Mutating a minibinder against a Desulfovibrio sensory transduction regulator

The target was a sensory transduction regulator from Desulfovibrio: MTTEELQKILQTEGYIAHVDDDGDLTFKAQGRTLYMTLSEDDPTYLRIFTDLTVPADKADELAVLREGNRLECKLKCVKCMLLDQDEERYFIRVAIECFSDTEILEEEITRYIDIVCAAHFELGQTLLM

The starting minibinder was: REFLRYMPGNERAFVKEARKLGLSEEDIEKILDGIDNGDAEEALEYMTEEQQEAMDAFFESLR

Backbone model:
Amino acid sequence: MTTEELQKILQTEGYIAHVDDDGDLTFKAQGRTLYMTLSEDDPTYLRIFTDLTVPADKADELAVLREGNRLECKLKCVKCMLLDQDEERYFIRVAIECFSDTEILEEEITRYIDIVCAAHFELGQTLLM
Amino acid sequence: REFLRYMPGNERAFVKEARKLGLSEEDIEKILDGIDNGDAEEALEYMTEEQQEAMDAFFESLR
């Protein structure tokens, strides 16, 4: 599967997809900026993700890890990863990662996007509110 | 315009139909940004009256 094939699938489903400076697909869905990437070593391995930054005065590391785990238990297919932290903030990635091809994605891509968006929404509701 | 009332949750249908009506990708993005910002009148400036009427008819047909 190629980036061009993936972009066409997104366009067919009514997303407006761009290739960014890093060569990754980016598009908006449900008020969020999402990314799609294919592994360099294996173009059948897909990642769909969006990120959340949580200020350190809103939550601590345990709260972040607990909410991420809760969402992974609740929702299908999703990973909630604390990628980095410093004294000011936590960087969290919500992702679906899977082996796929064009035929599978033509049927499943919107469901995957919906799951990522739902997880990102709940993460924000819990950690930023 | 009536289609603006149905846009929340129907952005993908709007994009597909707007492409059929001949709007550019750039103008479609500007329309969506305007609607997200609560500026529906500015968003409509990127559409001709005929395109607006066609979009109204399209969304009416989905009801």

Every structure and binding outcome here is a prediction from a modeled interface, not a measurement.

The first step, V15A, was predicted to weaken binding greatly relative to the starting design, which served as the reference until a variant improved on it. Val15, in the binder's second helix, had rested against target Gly14 and Ile16, and the alanine variant could not be placed reliably on the target. Removing two methyl groups probably left too little side chain to cover this nonpolar patch.

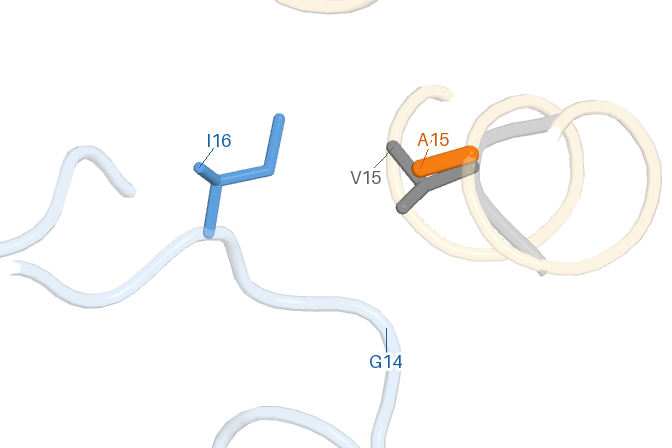
V15A is shown beside Gly14 and Ile16, with the old side chain in gray, the new one in orange and target residues in blue. Each close-up shows one of several predicted models, with close polar atoms joined by dashes; the discussion ignores those that don't recur across predictions.

K16R was expected to reduce affinity. The binder's Lys16, also in the second helix, had lain against target Glu13 and Gly14, whereas the position of the arginine variant was uncertain. Since the positive charge was preserved, the broader, flatter tip of arginine may have been the difficulty.

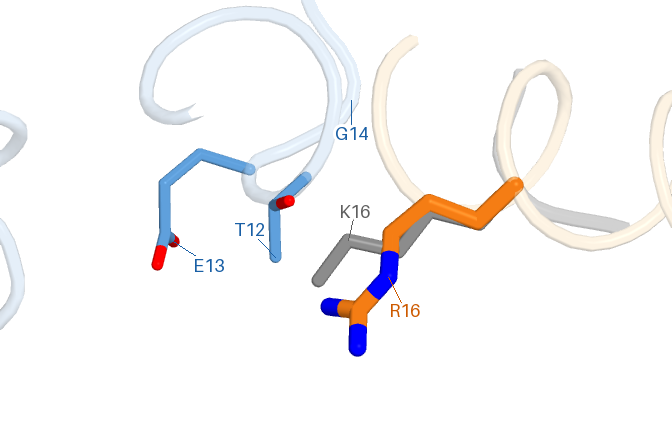
K16R is shown with target Thr12, Glu13 and Gly14.

The double mutation R12K/R19G brought a large predicted reduction in affinity. Both arginines belonged to the binder's second helix. Arg12 had formed a salt bridge with target Glu13, hydrogen-bonded to its backbone, and leaned on Gly14, Tyr15 and Thr110. Arg19 had hydrogen-bonded to the backbone of target Gln11 and Tyr15. Lysine offers fewer hydrogen-bonding options than arginine, and glycine has no side chain and tends to destabilize helices. No dependable complex emerged, and either mutation could have been responsible.

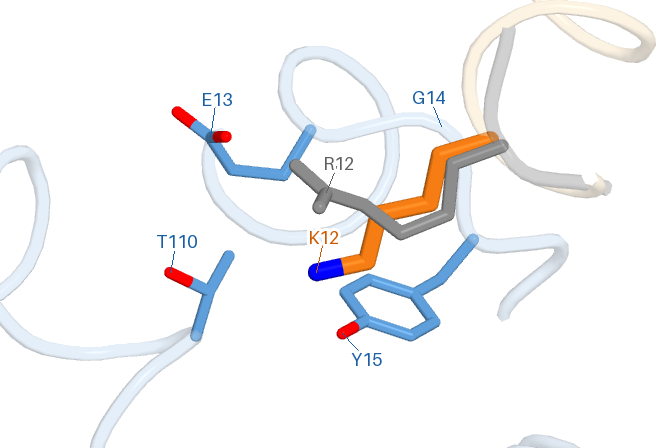
R12K appears alongside target Glu13, Gly14, Tyr15 and Thr110.

R19Q, made alone, was predicted to weaken binding sharply. Glutamine can donate hydrogen bonds, but it is shorter than arginine and uncharged. It plausibly could not reproduce the bonds to the backbone of target Gln11 and Tyr15, although the model was too uncertain to show its contacts.

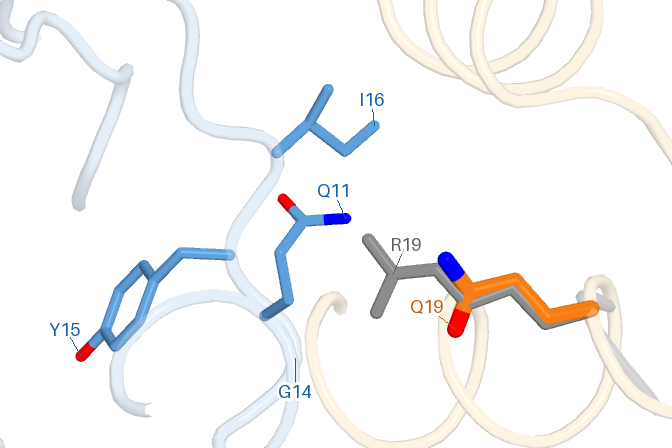
R19Q is drawn near target Gln11, Gly14, Tyr15 and Ile16.

At the same binder position, R19L was expected to reduce affinity, though less severely. The variant had no well-defined placement. A leucine side chain cannot hydrogen-bond to the target backbone at all, which could account for the loss, but the contacts did not explain why it fared better than glutamine.

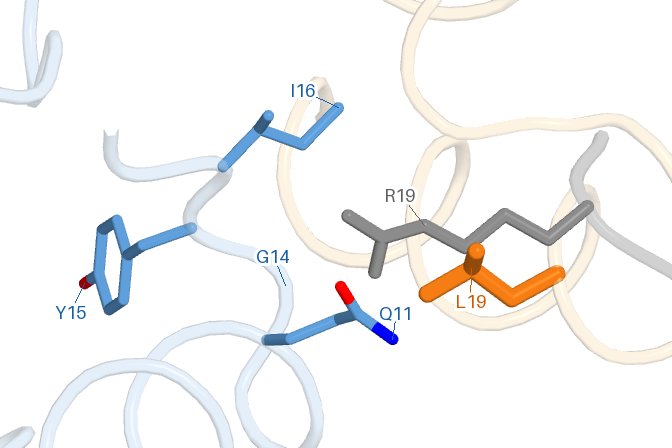
R19L is drawn near target Gln11, Gly14, Tyr15 and Ile16.

The next step, R12N/E29Q, was predicted to weaken binding. Glu29, in the binder's third helix, had touched target Ile16 and His18 and hydrogen-bonded to the histidine. Glutamine kept its shape without its charge, while asparagine lacked the length and charge that Arg12 had presented to target Glu13. The new contacts were unresolved, and the two effects could not be separated.

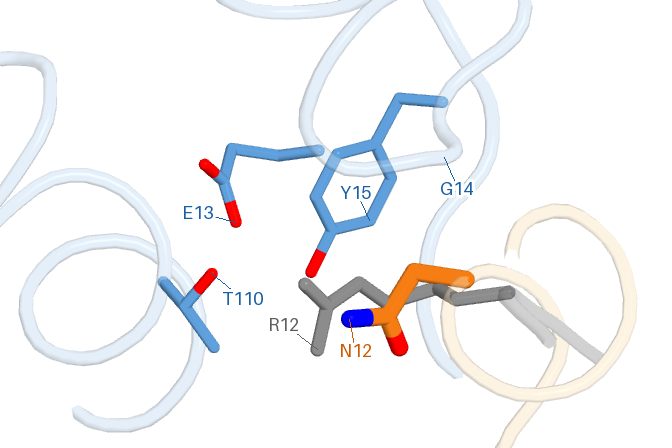
The close-up shows R12N with target Glu13, Gly14, Tyr15 and Thr110.

Reduced affinity was also expected from R12E. This mutation put a negative charge where the binder's arginine had paired with target Glu13. Repulsion between the two acids may have added to the loss of the arginine's contacts, but there was no trustworthy bound structure to confirm it.

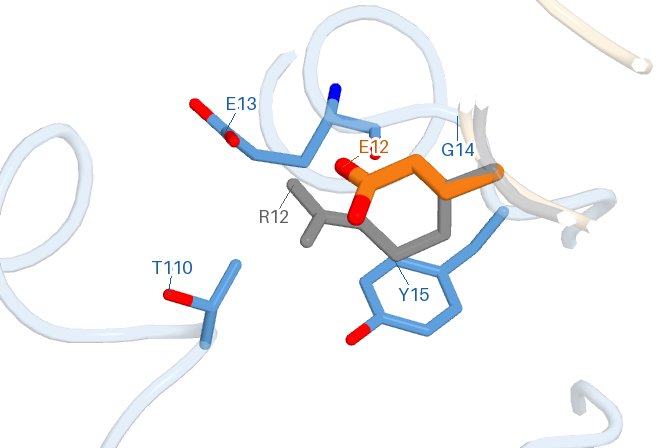
R12E is shown among target Glu13, Gly14, Tyr15 and Thr110.

With R12F, binding was again predicted to weaken. An aromatic ring could in principle lie against target Tyr15 and Thr110, as the arginine had, yet the variant found no convincing fit. Bulk without charge or hydrogen bonding was apparently not enough.

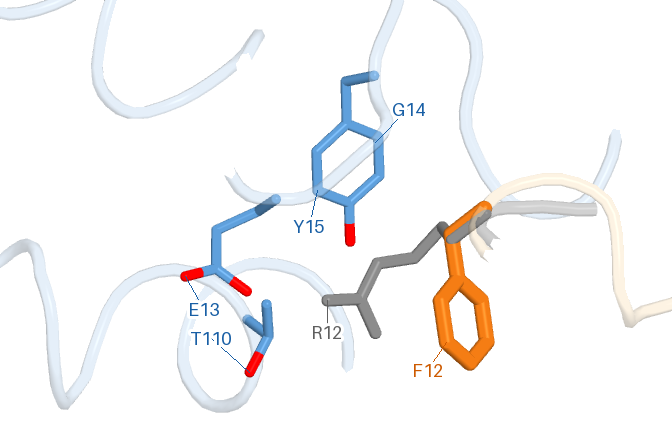
R12F appears with target Glu13, Gly14, Tyr15 and Thr110.

R12A was expected to reduce affinity as well. A methyl group was unlikely to span the surface from target Glu13 to Thr110, and the binder's placement became uncertain. Acidic, aromatic and small replacements had now each lost ground, suggesting that arginine's combination of reach, charge and hydrogen bonding mattered here.

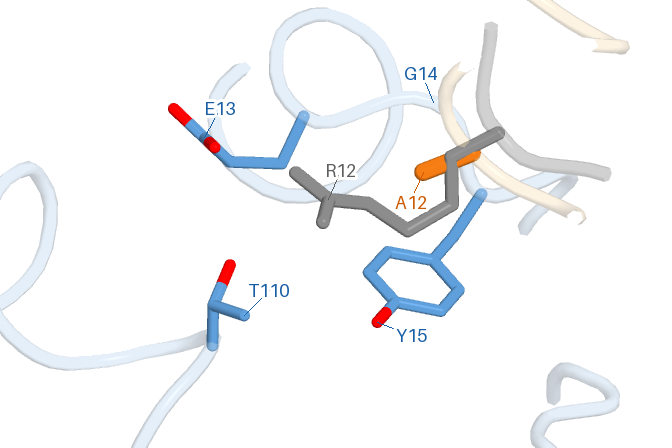
R12A is pictured beside target Glu13, Gly14, Tyr15 and Thr110.

In the binder's third helix, D33Y was predicted to weaken binding. Asp33 had made a salt bridge with Lys28 on a target strand. Where the tyrosine would sit remained unclear, but a neutral ring cannot preserve an ion pair, so the lost bridge was a likely cause.

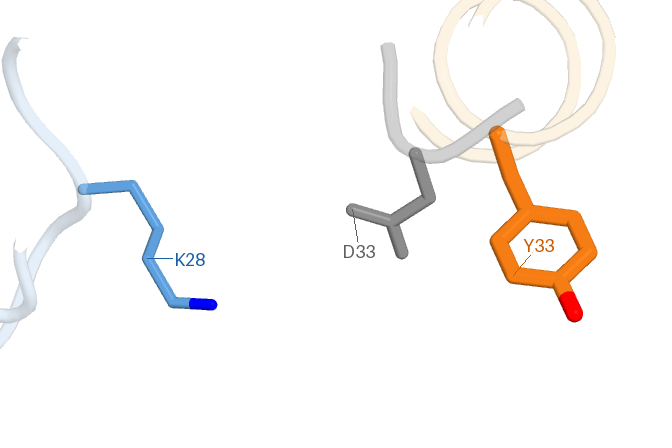
D33Y is shown with target Lys28.

K16S/R19T was expected to reduce affinity substantially. Short hydroxyl-bearing side chains replaced the long ones that had reached target Glu13 and Gly14 and the backbone of Gln11 and Tyr15. No reliable arrangement was obtained. The result agreed with the earlier losses at binder position 19, although the share due to each mutation was unknown.

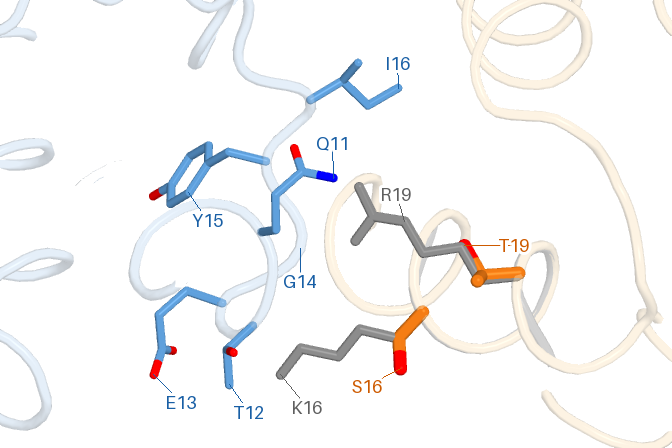
K16S and R19T are drawn with the target stretch from Gln11 to Ile16.

For R12S/E25N, the prediction was much weaker binding. Besides removing the binder's Arg12 from its place near target Glu13, this step altered Glu25 in the third helix, which had hydrogen-bonded to target Gln11. Disturbing both helices together may have compounded the damage, but the complex was poorly defined and neither mutation was tested alone.

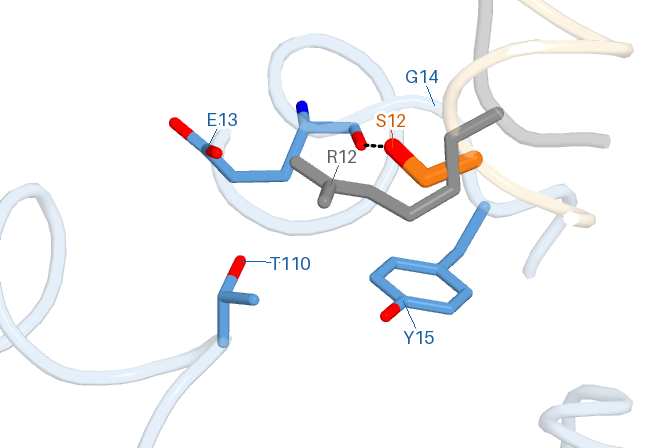
R12S is seen with target Glu13, Gly14, Tyr15 and Thr110.

V15W was expected to reduce affinity. The variant could not be positioned with any certainty, and its large indole ring may have crowded target Gly14 and Ile16. Taken with the greater loss from alanine, this suggested a space suited to something about the size of valine.

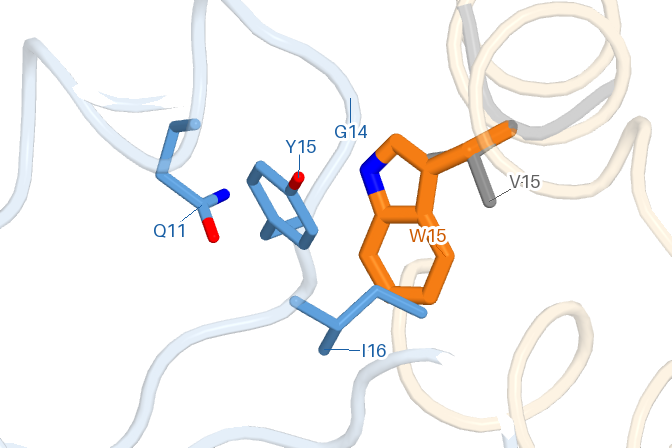
V15W is shown near target Gln11, Gly14, Tyr15 and Ile16.

The pair K16T/D33Y was predicted to weaken binding. It shortened the binder side chain that had lain along target Glu13 and Gly14 and removed the charged partner of target Lys28, leaving no clear binding geometry. Because D33Y had been unfavorable alone, the step said little about threonine itself.

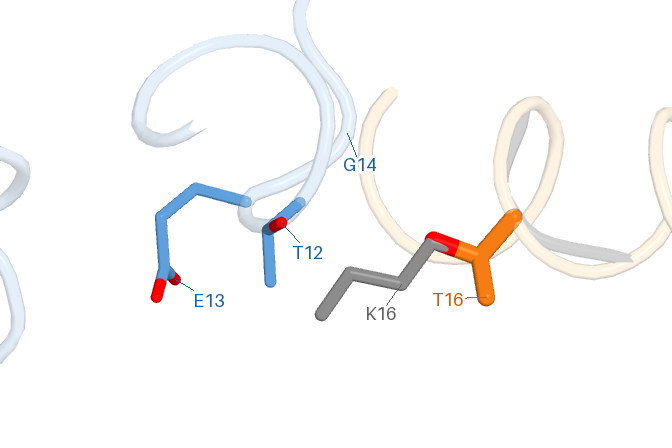
K16T appears beside target Thr12, Glu13 and Gly14.

I28V, in the binder's third helix, was expected to reduce affinity. Ile28 had made hydrophobic contact with target Ile16. Valine is just one carbon smaller, and that lost reach may have loosened the packing, though its contacts could not be established. The starting design remained the reference.

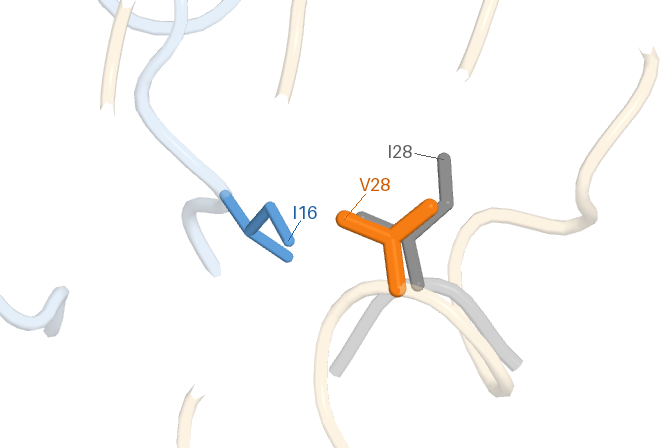
I28V is drawn with target Ile16.

E25D/D36F was predicted to strengthen binding greatly, and this variant became the reference. Both positions lay in the binder's third helix. The shorter Asp25 kept the hydrogen bond to target Gln11 and also settled against Ile16. Asp36 had made no consistent contact, whereas Phe36 just grazed target Gly31. A closer fit at position 25 could have helped, as could a nonpolar ring near the exposed backbone of a glycine, but neither mutation could be credited separately.

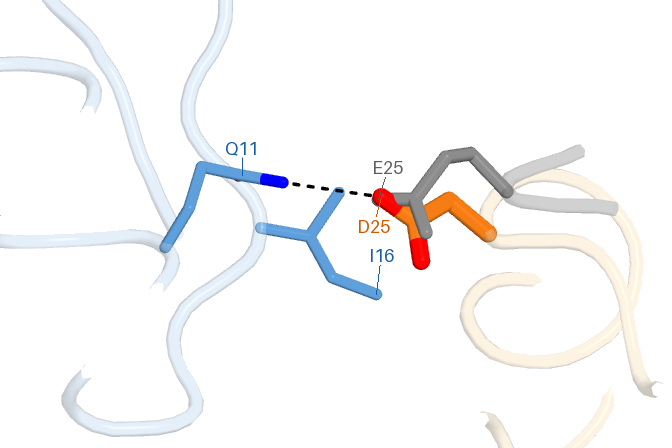
E25D is shown with target Gln11 and Ile16.

Added to that reference, M7D was expected to enhance affinity and was carried forward. Neither methionine nor aspartate at this binder loop position engaged the target steadily. Nearby, however, binder Pro8 now met target Gln30, and binder Glu11 hydrogen-bonded to the backbone of the same residue. The benefit therefore seemed indirect, perhaps because aspartate, which often stabilizes the beginning of a helix, helped position the start of the second one.

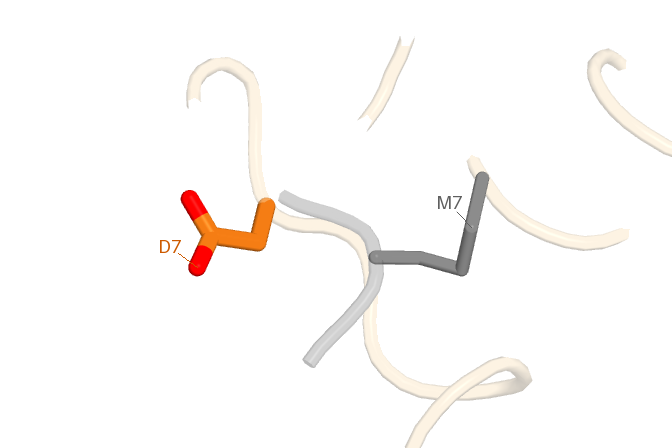
M7D is shown with no target residue close enough to be drawn.

R5L, in the binder's first helix, was predicted to strengthen binding further and joined the reference. Arg5 had lacked a stable target contact, but Leu5 hydrogen-bonded through its backbone to target Gln30. Binder Pro8 gained contact with target Asp114, while binder Glu11 came against target Ala29 and added hydrogen bonding to Gln30. Meanwhile, binder Arg12 gave up its salt bridge and backbone hydrogen bond with target Glu13, along with its contact with Gly14. Since leucine's side chain was not the contact point, a shift in how the binder sat was a plausible explanation.

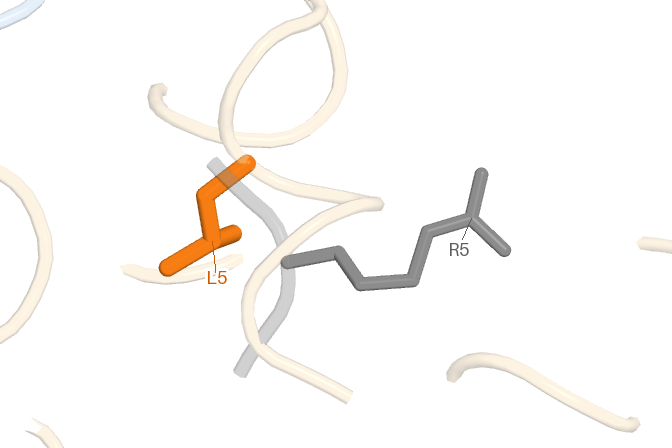
R5L is pictured with no target residue near enough to include.

R63Q was expected to leave affinity about the same, so the reference was kept. This residue lay in a loop at the binder's C terminus, where neither arginine nor glutamine had a lasting contact with the target, which probably explained the indifference.

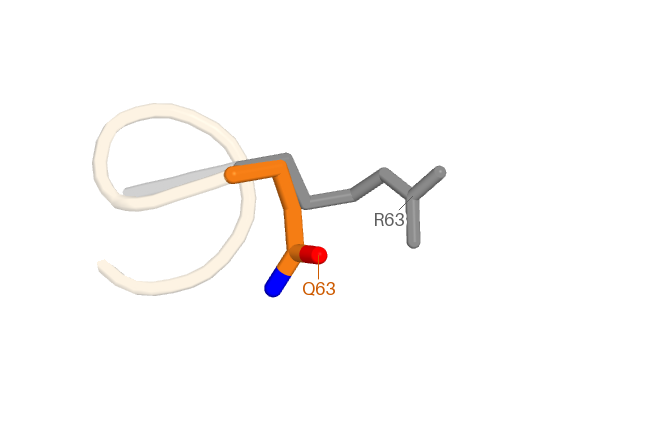
R63Q appears with no target residue within drawing range.

The best design overall carried R5L/M7D/E25D/D36F. It had a confidently modeled interface and was predicted to bind far more strongly than the starting design.

Its sequence was: REFLLYDPGNERAFVKEARKLGLSDEDIEKILDGIFNGDAEEALEYMTEEQQEAMDAFFESLR

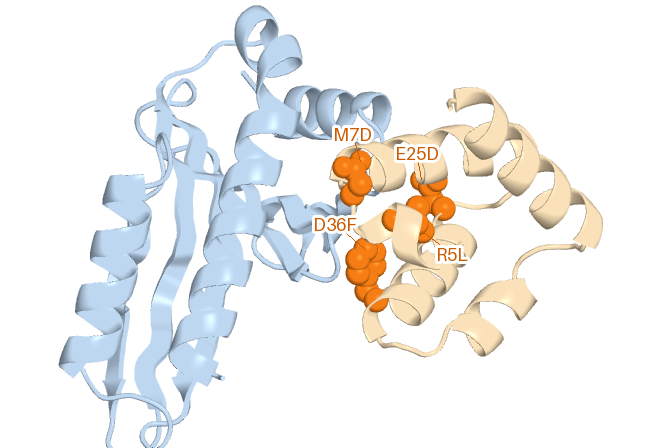
The whole final complex is shown with the target in pale blue, the binder in pale orange and the side chains that differ from the start as orange spheres.

Overall, the predictions favored a binder that covered the target's Gly14 to Ile16 loop with closely sized nonpolar side chains, valine at binder position 15 and isoleucine at 28. Around these, they favored long basic residues on the second helix: Arg19 to reach the target backbone, Lys16 to lie along target Glu13 and Gly14, and Arg12. In the final complex, Arg12 hydrogen-bonded to target Tyr15, touched Thr110 and formed a salt bridge with Asp114, so its original pairing with Glu13 was not essential. On the third helix, the acidic Asp25, Glu29 and Asp33 met target Gln11, His18 and Lys28, respectively.

The predictions also favored extending the interface toward target Ala29, Gln30 and Gly31, through the binder's Leu5 backbone, Pro8, Glu11 and Phe36, which finally rested against both Gln30 and Gly31. Binder Asp7 appeared to support this without a direct contact. They disfavored replacing the binder's Arg12 or Arg19, exchanging Lys16 for arginine, making Val15 much smaller or larger, trimming Ile28, and trading the charge of Asp33 for an aromatic ring.